# A minibinder against bacterial phosphohistidine phosphatase

The target was a bacterial phosphohistidine phosphatase.

Target sequence: MALMDLILWRHAEAEEGSPDIQRALTEKGHKQAKKMAQWLKARLPEDARILVSPAVRAQQTASALMQDFITVDEIAPEATPQAVLKAAGWPRAGGTVLIVGHQPTLGRVIGQLLTQENESWSVKKGAVWWLCNRKRGNTSETILRASIAPDLL

Starting minibinder: NQELERLLDMARNLPLEEAMRIYDQLLELAKQNPEYEEAYKAYIRVLDRKQDELDTREEEARARGEGPDAARQ

Modelled complex:
Amino acid sequence: MALMDLILWRHAEAEEGSPDIQRALTEKGHKQAKKMAQWLKARLPEDARILVSPAVRAQQTASALMQDFITVDEIAPEATPQAVLKAAGWPRAGGTVLIVGHQPTLGRVIGQLLTQENESWSVKKGAVWWLCNRKRGNTSETILRASIAPDLL
Amino acid sequence: NQELERLLDMARNLPLEEAMRIYDQLLELAKQNPEYEEAYKAYIRVLDRKQDELDTREEEARARGEGPDAARQ
């Protein structure tokens, strides 16, 4: 029995520039986001909650998937792994939560959930890591359901 | 400020794995001391850019038929 699904989506390739929060996606970044959005649309439940960093690059990435998502200041580029997990309601929020966020934070979240160690995993620009927490007797386990990057689509 | 600039310069020249160890230290300091929050934020931006550069090199090497080790050169 699944307690929740957590999907981590790193924003696609962004332009250089300042201020950092305003950096927009490149033309390549928009293509990356579109490819991944098509993959997600085919698999994402209708009631998924989509939480997006206030950074323009994250907003634009999410916009490839849908227009009506929730902007969450707590998952901005400087967010801690704990802030991301709290925003998602891990481990028992129910349903599916999709986070559009940033490295190195997403890689740290993945490391904590899969290895319970303080290691960082590489999350490519525009890539998705799909995790599930489910019941196992009196405990729970984390399952990696998928990891996919735009260049494989 | 002077120490922050030194830290940021060091991070730019370190391998990503080494730079991530310093991130762990800064994260812990910032949790306990608000005065380190700006240093943490600045460091995160350096790491984000560093990872983007490595991702780009790896992507280019793969397009040429090379392995990931070539991208790290």

All structures and binding outcomes here were predicted, and none were measured.

## Helix 3 and the target's Arg10

The first step changed the binder's methionine 20 to alanine and aspartate 52 to methionine, and scored far below the starting design. Met20 had rested against the target's Pro104 and Arg108, while Asp52 formed a salt bridge with its Arg10. The variant could not be placed reliably, and either loss might have been responsible.

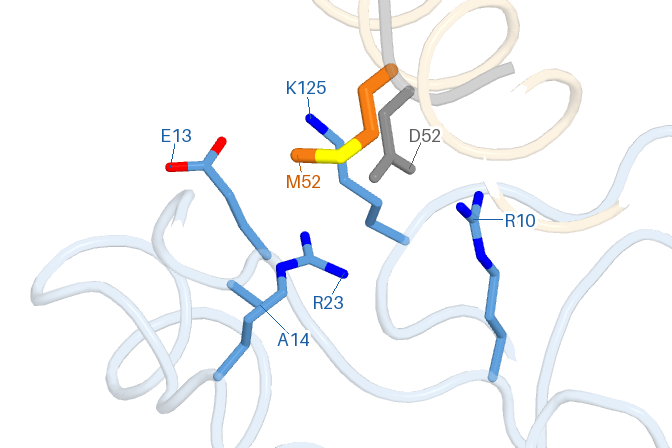
Aspartate 52 to methionine, overlaid on the earlier pose near Arg10 and Arg23, with the old side chain gray, the new one orange and target residues blue. Dashes in these pictures mark polar contacts in a single prediction; the discussion ignores those that don't recur across predictions.

Aspartate 52 to alanine with glutamate 58 to tyrosine also came out far behind in the prediction, with no dependable pose. The pair removed the acids that had met the target's Arg10 and Lys124.

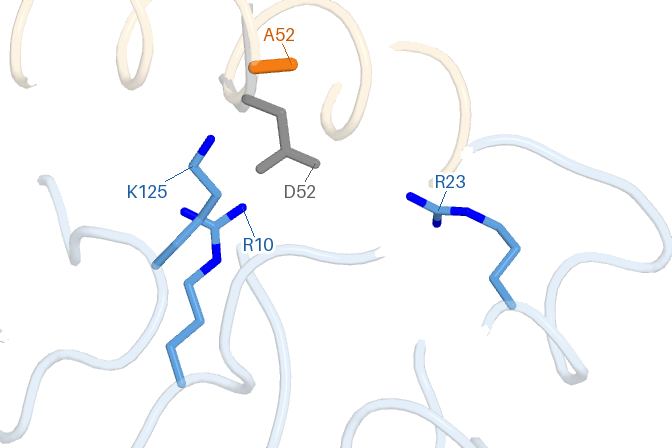
Aspartate 52 to alanine, overlaid on the earlier pose near the target's Arg10, Arg23 and Lys125.

Aspartate 52 to glutamate with glutamate 58 to tryptophan was predicted to be severely damaging, and its placement was uncertain. Position 52 kept its charge, so either the longer acid fitted poorly or the tryptophan was costly.

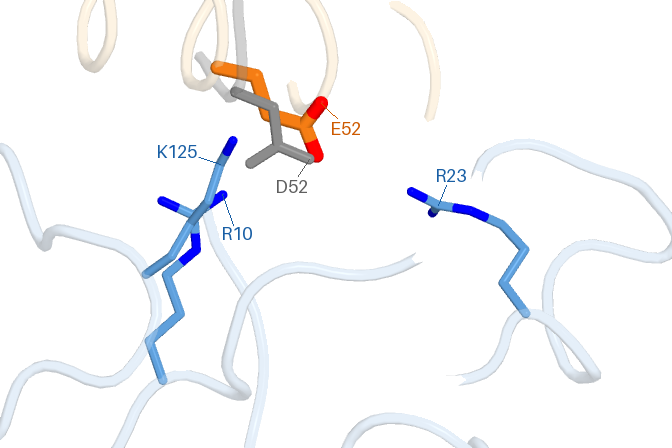
Aspartate 52 to glutamate near the target's Arg10, Arg23 and Lys125.

## The surrounding salt bridges

Arginine 45 to serine with glutamate 59 to lysine scored below the starting design. Arg45 had paired with the target's Asp20, and Glu59 with its Lys28, despite lying near its Glu13. Losing those pairings may have outweighed any relief from repulsion, though no convincing complex emerged to show it.

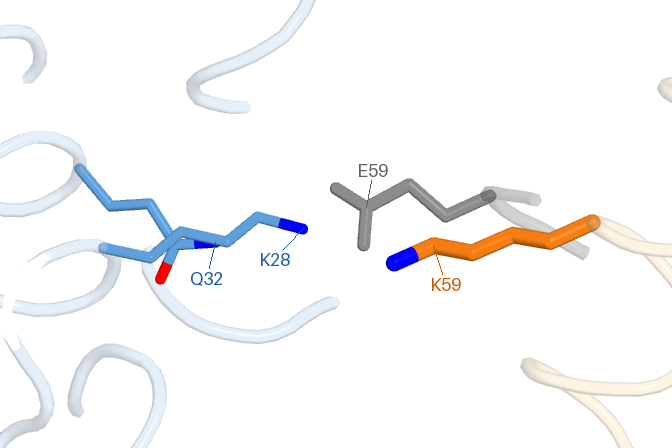
Glutamate 59 to lysine near the target's Lys28 and Gln32.

Changing aspartate 24 to isoleucine and leucine 47 to tyrosine was predicted to be very damaging and left the docking unresolved. Isoleucine could not replace the salt bridge to the target's Arg108, and tyrosine may have been too bulky where leucine had touched its Pro104.

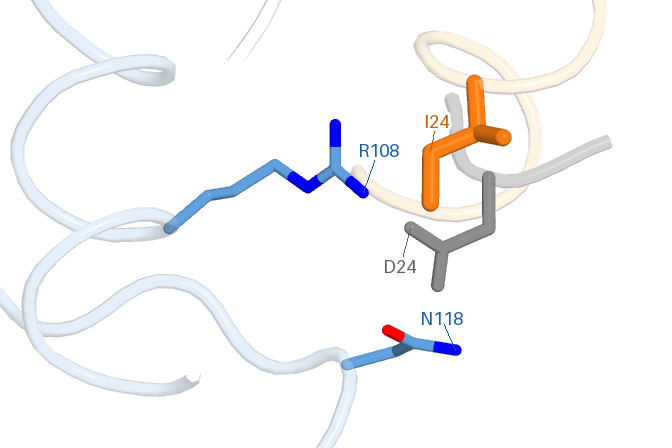
Aspartate 24 to isoleucine near the target's Arg108 and Asn118.

Arginine 49 to lysine with aspartate 55 to asparagine came out far behind in the prediction, again without a trustworthy pose. Lysine kept the charge that had paired with the target's Glu16, whereas asparagine gave up the one shared by its Arg10 and Lys124. That made position 55 the likelier, but unproven, cause.

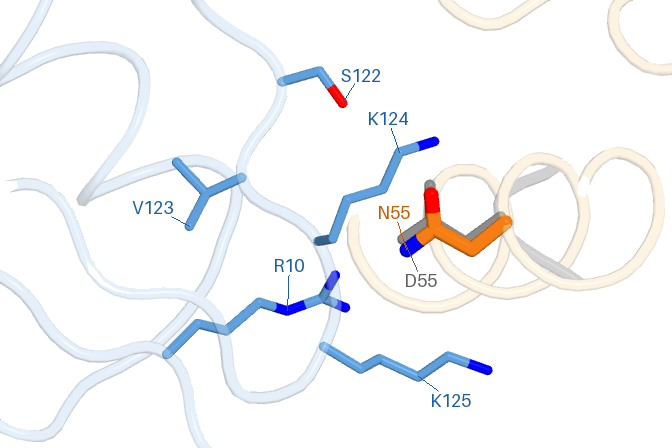
Aspartate 55 to asparagine, overlaid on the earlier pose near the target's Arg10, Lys124 and Lys125.

## The surface around the target's Thr80 and Pro104

Tyrosine 40 to phenylalanine with isoleucine 44 to alanine scored far above the starting design and became the current lead. Tyr40 had hydrogen-bonded to the backbone of the target's Glu78, whereas Phe40 lay against its Thr80. Position 44 moved from the target's Pro104 to its Glu78.

The binder's Leu27, Arg45 and Asp48 gained packing against the target's Pro81, Glu78 and His102, respectively. The smaller side chains perhaps let the helices settle more snugly, although Gln51 lost a hydrogen bond to the target's Gln103 and Asp55 its bridge to Lys124. Neither mutation was tested alone.

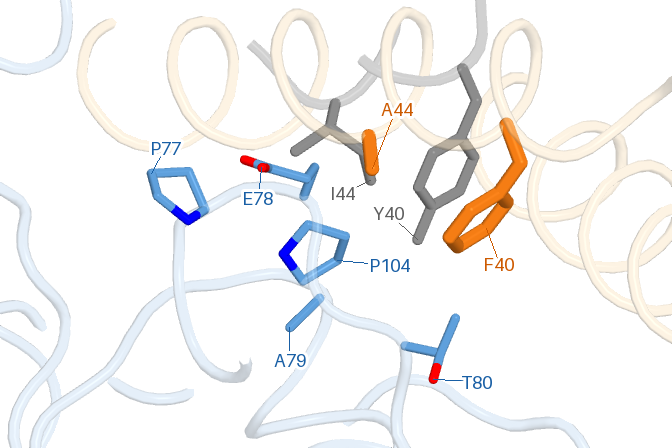
Tyrosine 40 to phenylalanine and isoleucine 44 to alanine near the target's Glu78, Thr80 and Pro104.

Tyrosine 23 to valine with aspartate 24 to leucine fell far behind the current lead in the prediction and had no well-defined pose. It removed both a ring that covered the target's Pro104 and the acid facing its Arg108.

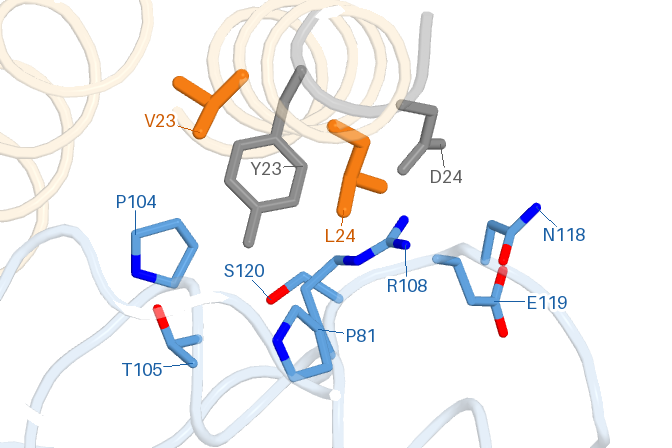
Tyrosine 23 to valine and aspartate 24 to leucine near the target's Pro104 and Arg108.

The next step, tyrosine 23 to phenylalanine with lysine 41 to histidine, scored far below the current lead. Yet Phe23 still touched the target's Pro104 and reached its Arg108, while His41 kept the packing against its Glu78 and added a hydrogen bond to that backbone. The contacts did not explain the drop.

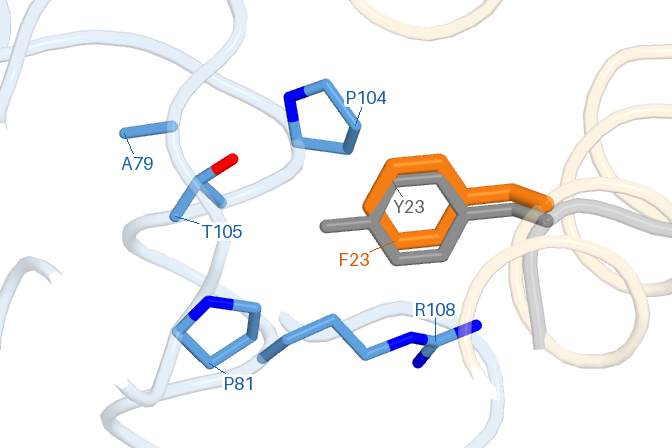
Tyrosine 23 to phenylalanine near the target's Pro81, Pro104 and Arg108.

Methionine 20 to glutamate with glutamine 51 to isoleucine was predicted to be advantageous, and both were carried forward. Position 20 traded packing on the target's Pro104 and Arg108 for a hydrogen bond to its Ser120. Ile51 touched the target's Gln103 and Pro104 as glutamine had, but with a nonpolar side chain that plausibly suited the proline better. Either mutation could have supplied the gain.

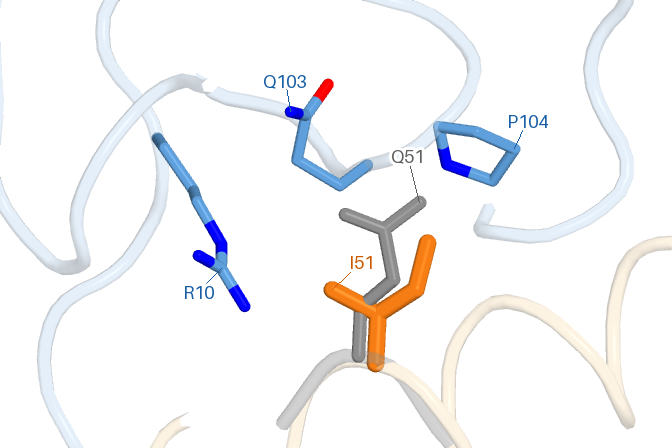
Glutamine 51 to isoleucine near the target's Arg10, Gln103 and Pro104.

## The middle of helix 3

Aspartate 48 to glutamate with aspartate 52 to glutamine came out behind in the prediction. Glu48 gained hydrogen bonds to the target's His11 and His102 but, like Asp48, bridged to its Arg57 while sitting near its acidic Asp20. Gln52 exchanged salt bridges with the target's Arg10 and Arg23 for a hydrogen bond to its Ala14 backbone, probably a poor trade.

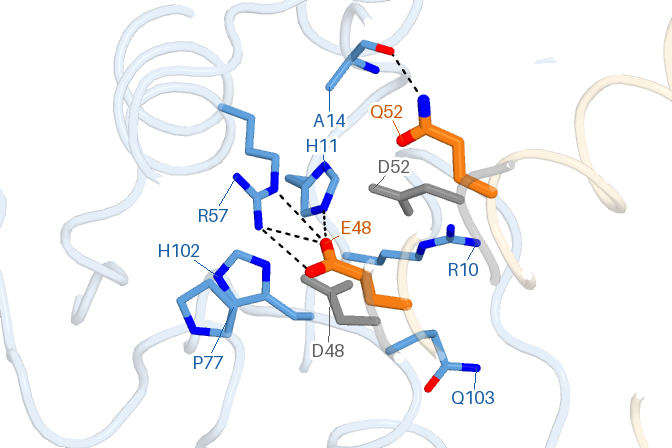
Aspartate 48 to glutamate and aspartate 52 to glutamine near the target's Arg10, His11, Arg57 and His102.

Glutamate 53 to lysine was predicted to be tolerated, scoring about level with the current lead, and was not kept. It replaced a like-charge approach to the target's Glu16 with simple packing, so that repulsion apparently cost little.

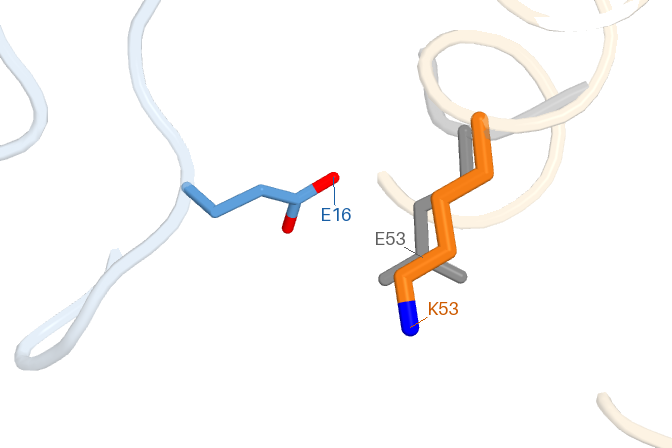
Glutamate 53 to lysine beside the target's Glu16.

On its own, aspartate 48 to serine scored above the current lead and replaced it. Serine gave up the salt bridge to the target's Arg57 and contact with its Pro77, but hydrogen-bonded to the backbone of its Gln103. It also removed a negative charge beside the target's Asp20, suggesting that a small neutral donor suited this site better than an acid.

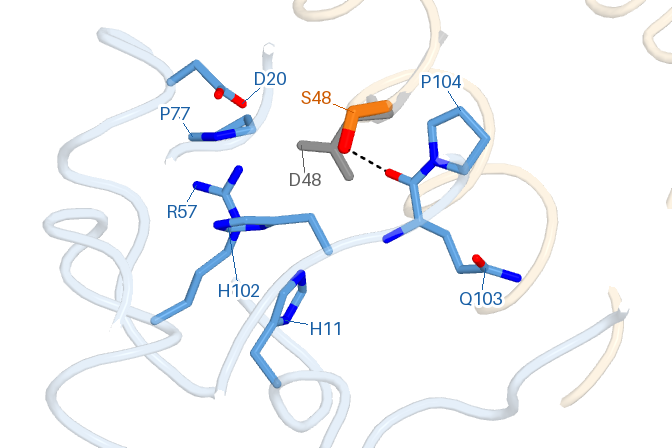
Aspartate 48 to serine near the target's Asp20, Arg57 and Gln103.

## Contacts with the target's Glu78 loop and basic cluster

Arginine 45 to tyrosine, also alone, was predicted to be highly damaging. Arg45 had packed against the target's Glu78 and formed a salt bridge with it. The variant docked differently, with Tyr45 against the target's Ala146, so the arginine probably helped hold the binder in place.

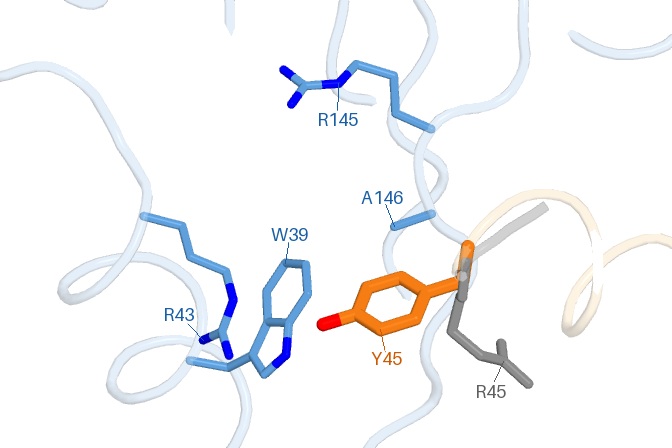
Arginine 45 to tyrosine near the target's Trp39, Arg145 and Ala146, with the old binder overlaid on the new pose.

Tyrosine 23 to leucine with phenylalanine 40 to tryptophan scored far below the current lead and could not be positioned with confidence. Leucine may have covered the target's Pro104 and Arg108 less well, or tryptophan may have crowded its Thr80.

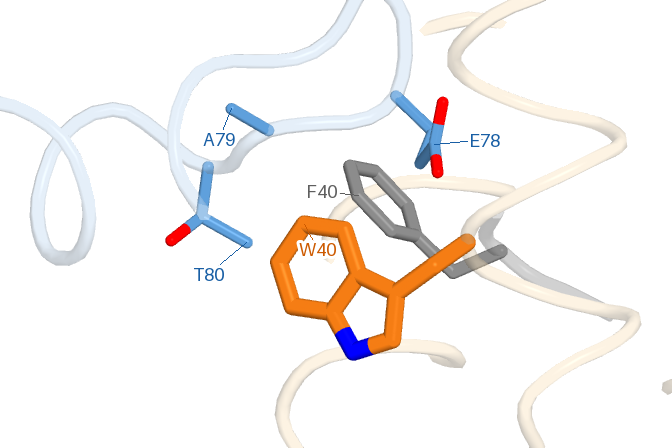
Phenylalanine 40 to tryptophan, overlaid on the earlier pose near the target's Glu78, Ala79 and Thr80.

Serine 48 to aspartate with aspartate 55 to glutamate came out behind in the prediction. Glu55 preserved the contacts with the target's Arg10 and Lys125. Asp48, however, lost the hydrogen bond to the target's Gln103 and returned beside its Asp20, regaining its Arg57 while the binder's Asp52 lost that partner. This fitted the earlier preference for serine.

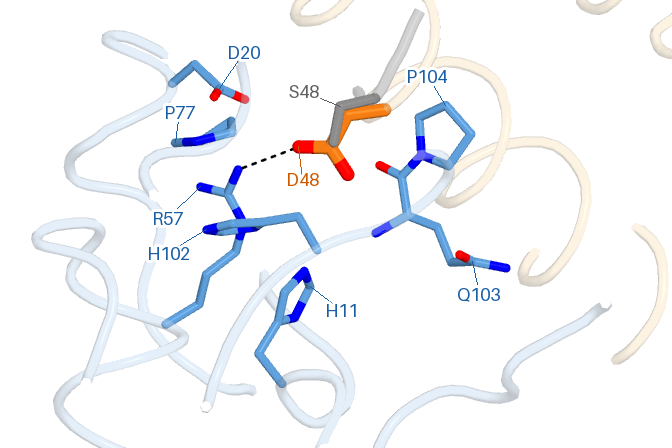
Serine 48 to aspartate near the target's Asp20, Arg57 and Gln103.

## What the target wants from a binder

The best design carried Glu20, Phe40, Ala44, Ser48 and Ile51. It scored far above the start, with a confidently predicted interface.

Final sequence: NQELERLLDMARNLPLEEAERIYDQLLELAKQNPEYEEAFKAYARVLSRKIDELDTREEEARARGEGPDAARQ

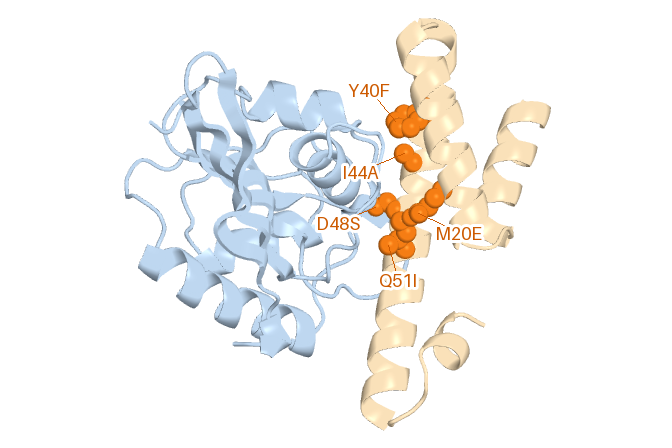
The final complex, with the target pale blue, the binder pale orange and side chains that differ from the start as orange spheres.

The predictions favored close, mostly nonpolar packing on the target's two loops: the binder's Tyr23, Leu47 and Ile51 against Pro104, its Leu27 and Phe40 against Thr80, and its small Ala44 against Glu78. Position 48 did best as a small, neutral hydrogen-bond donor to the target's Gln103 backbone.

They also favored complementary charges: the binder's Asp52 among the target's Arg10, Arg23 and Arg57, Asp55 at Arg10, Asp24 at Arg108, and Arg45 at Glu78.

The clearest things to avoid, by prediction, were an acid at binder position 48 and tyrosine in place of Arg45. Replacing Tyr23, Asp24 or Asp52, or putting larger rings at 40 or 47, also fared poorly, though always alongside a second mutation.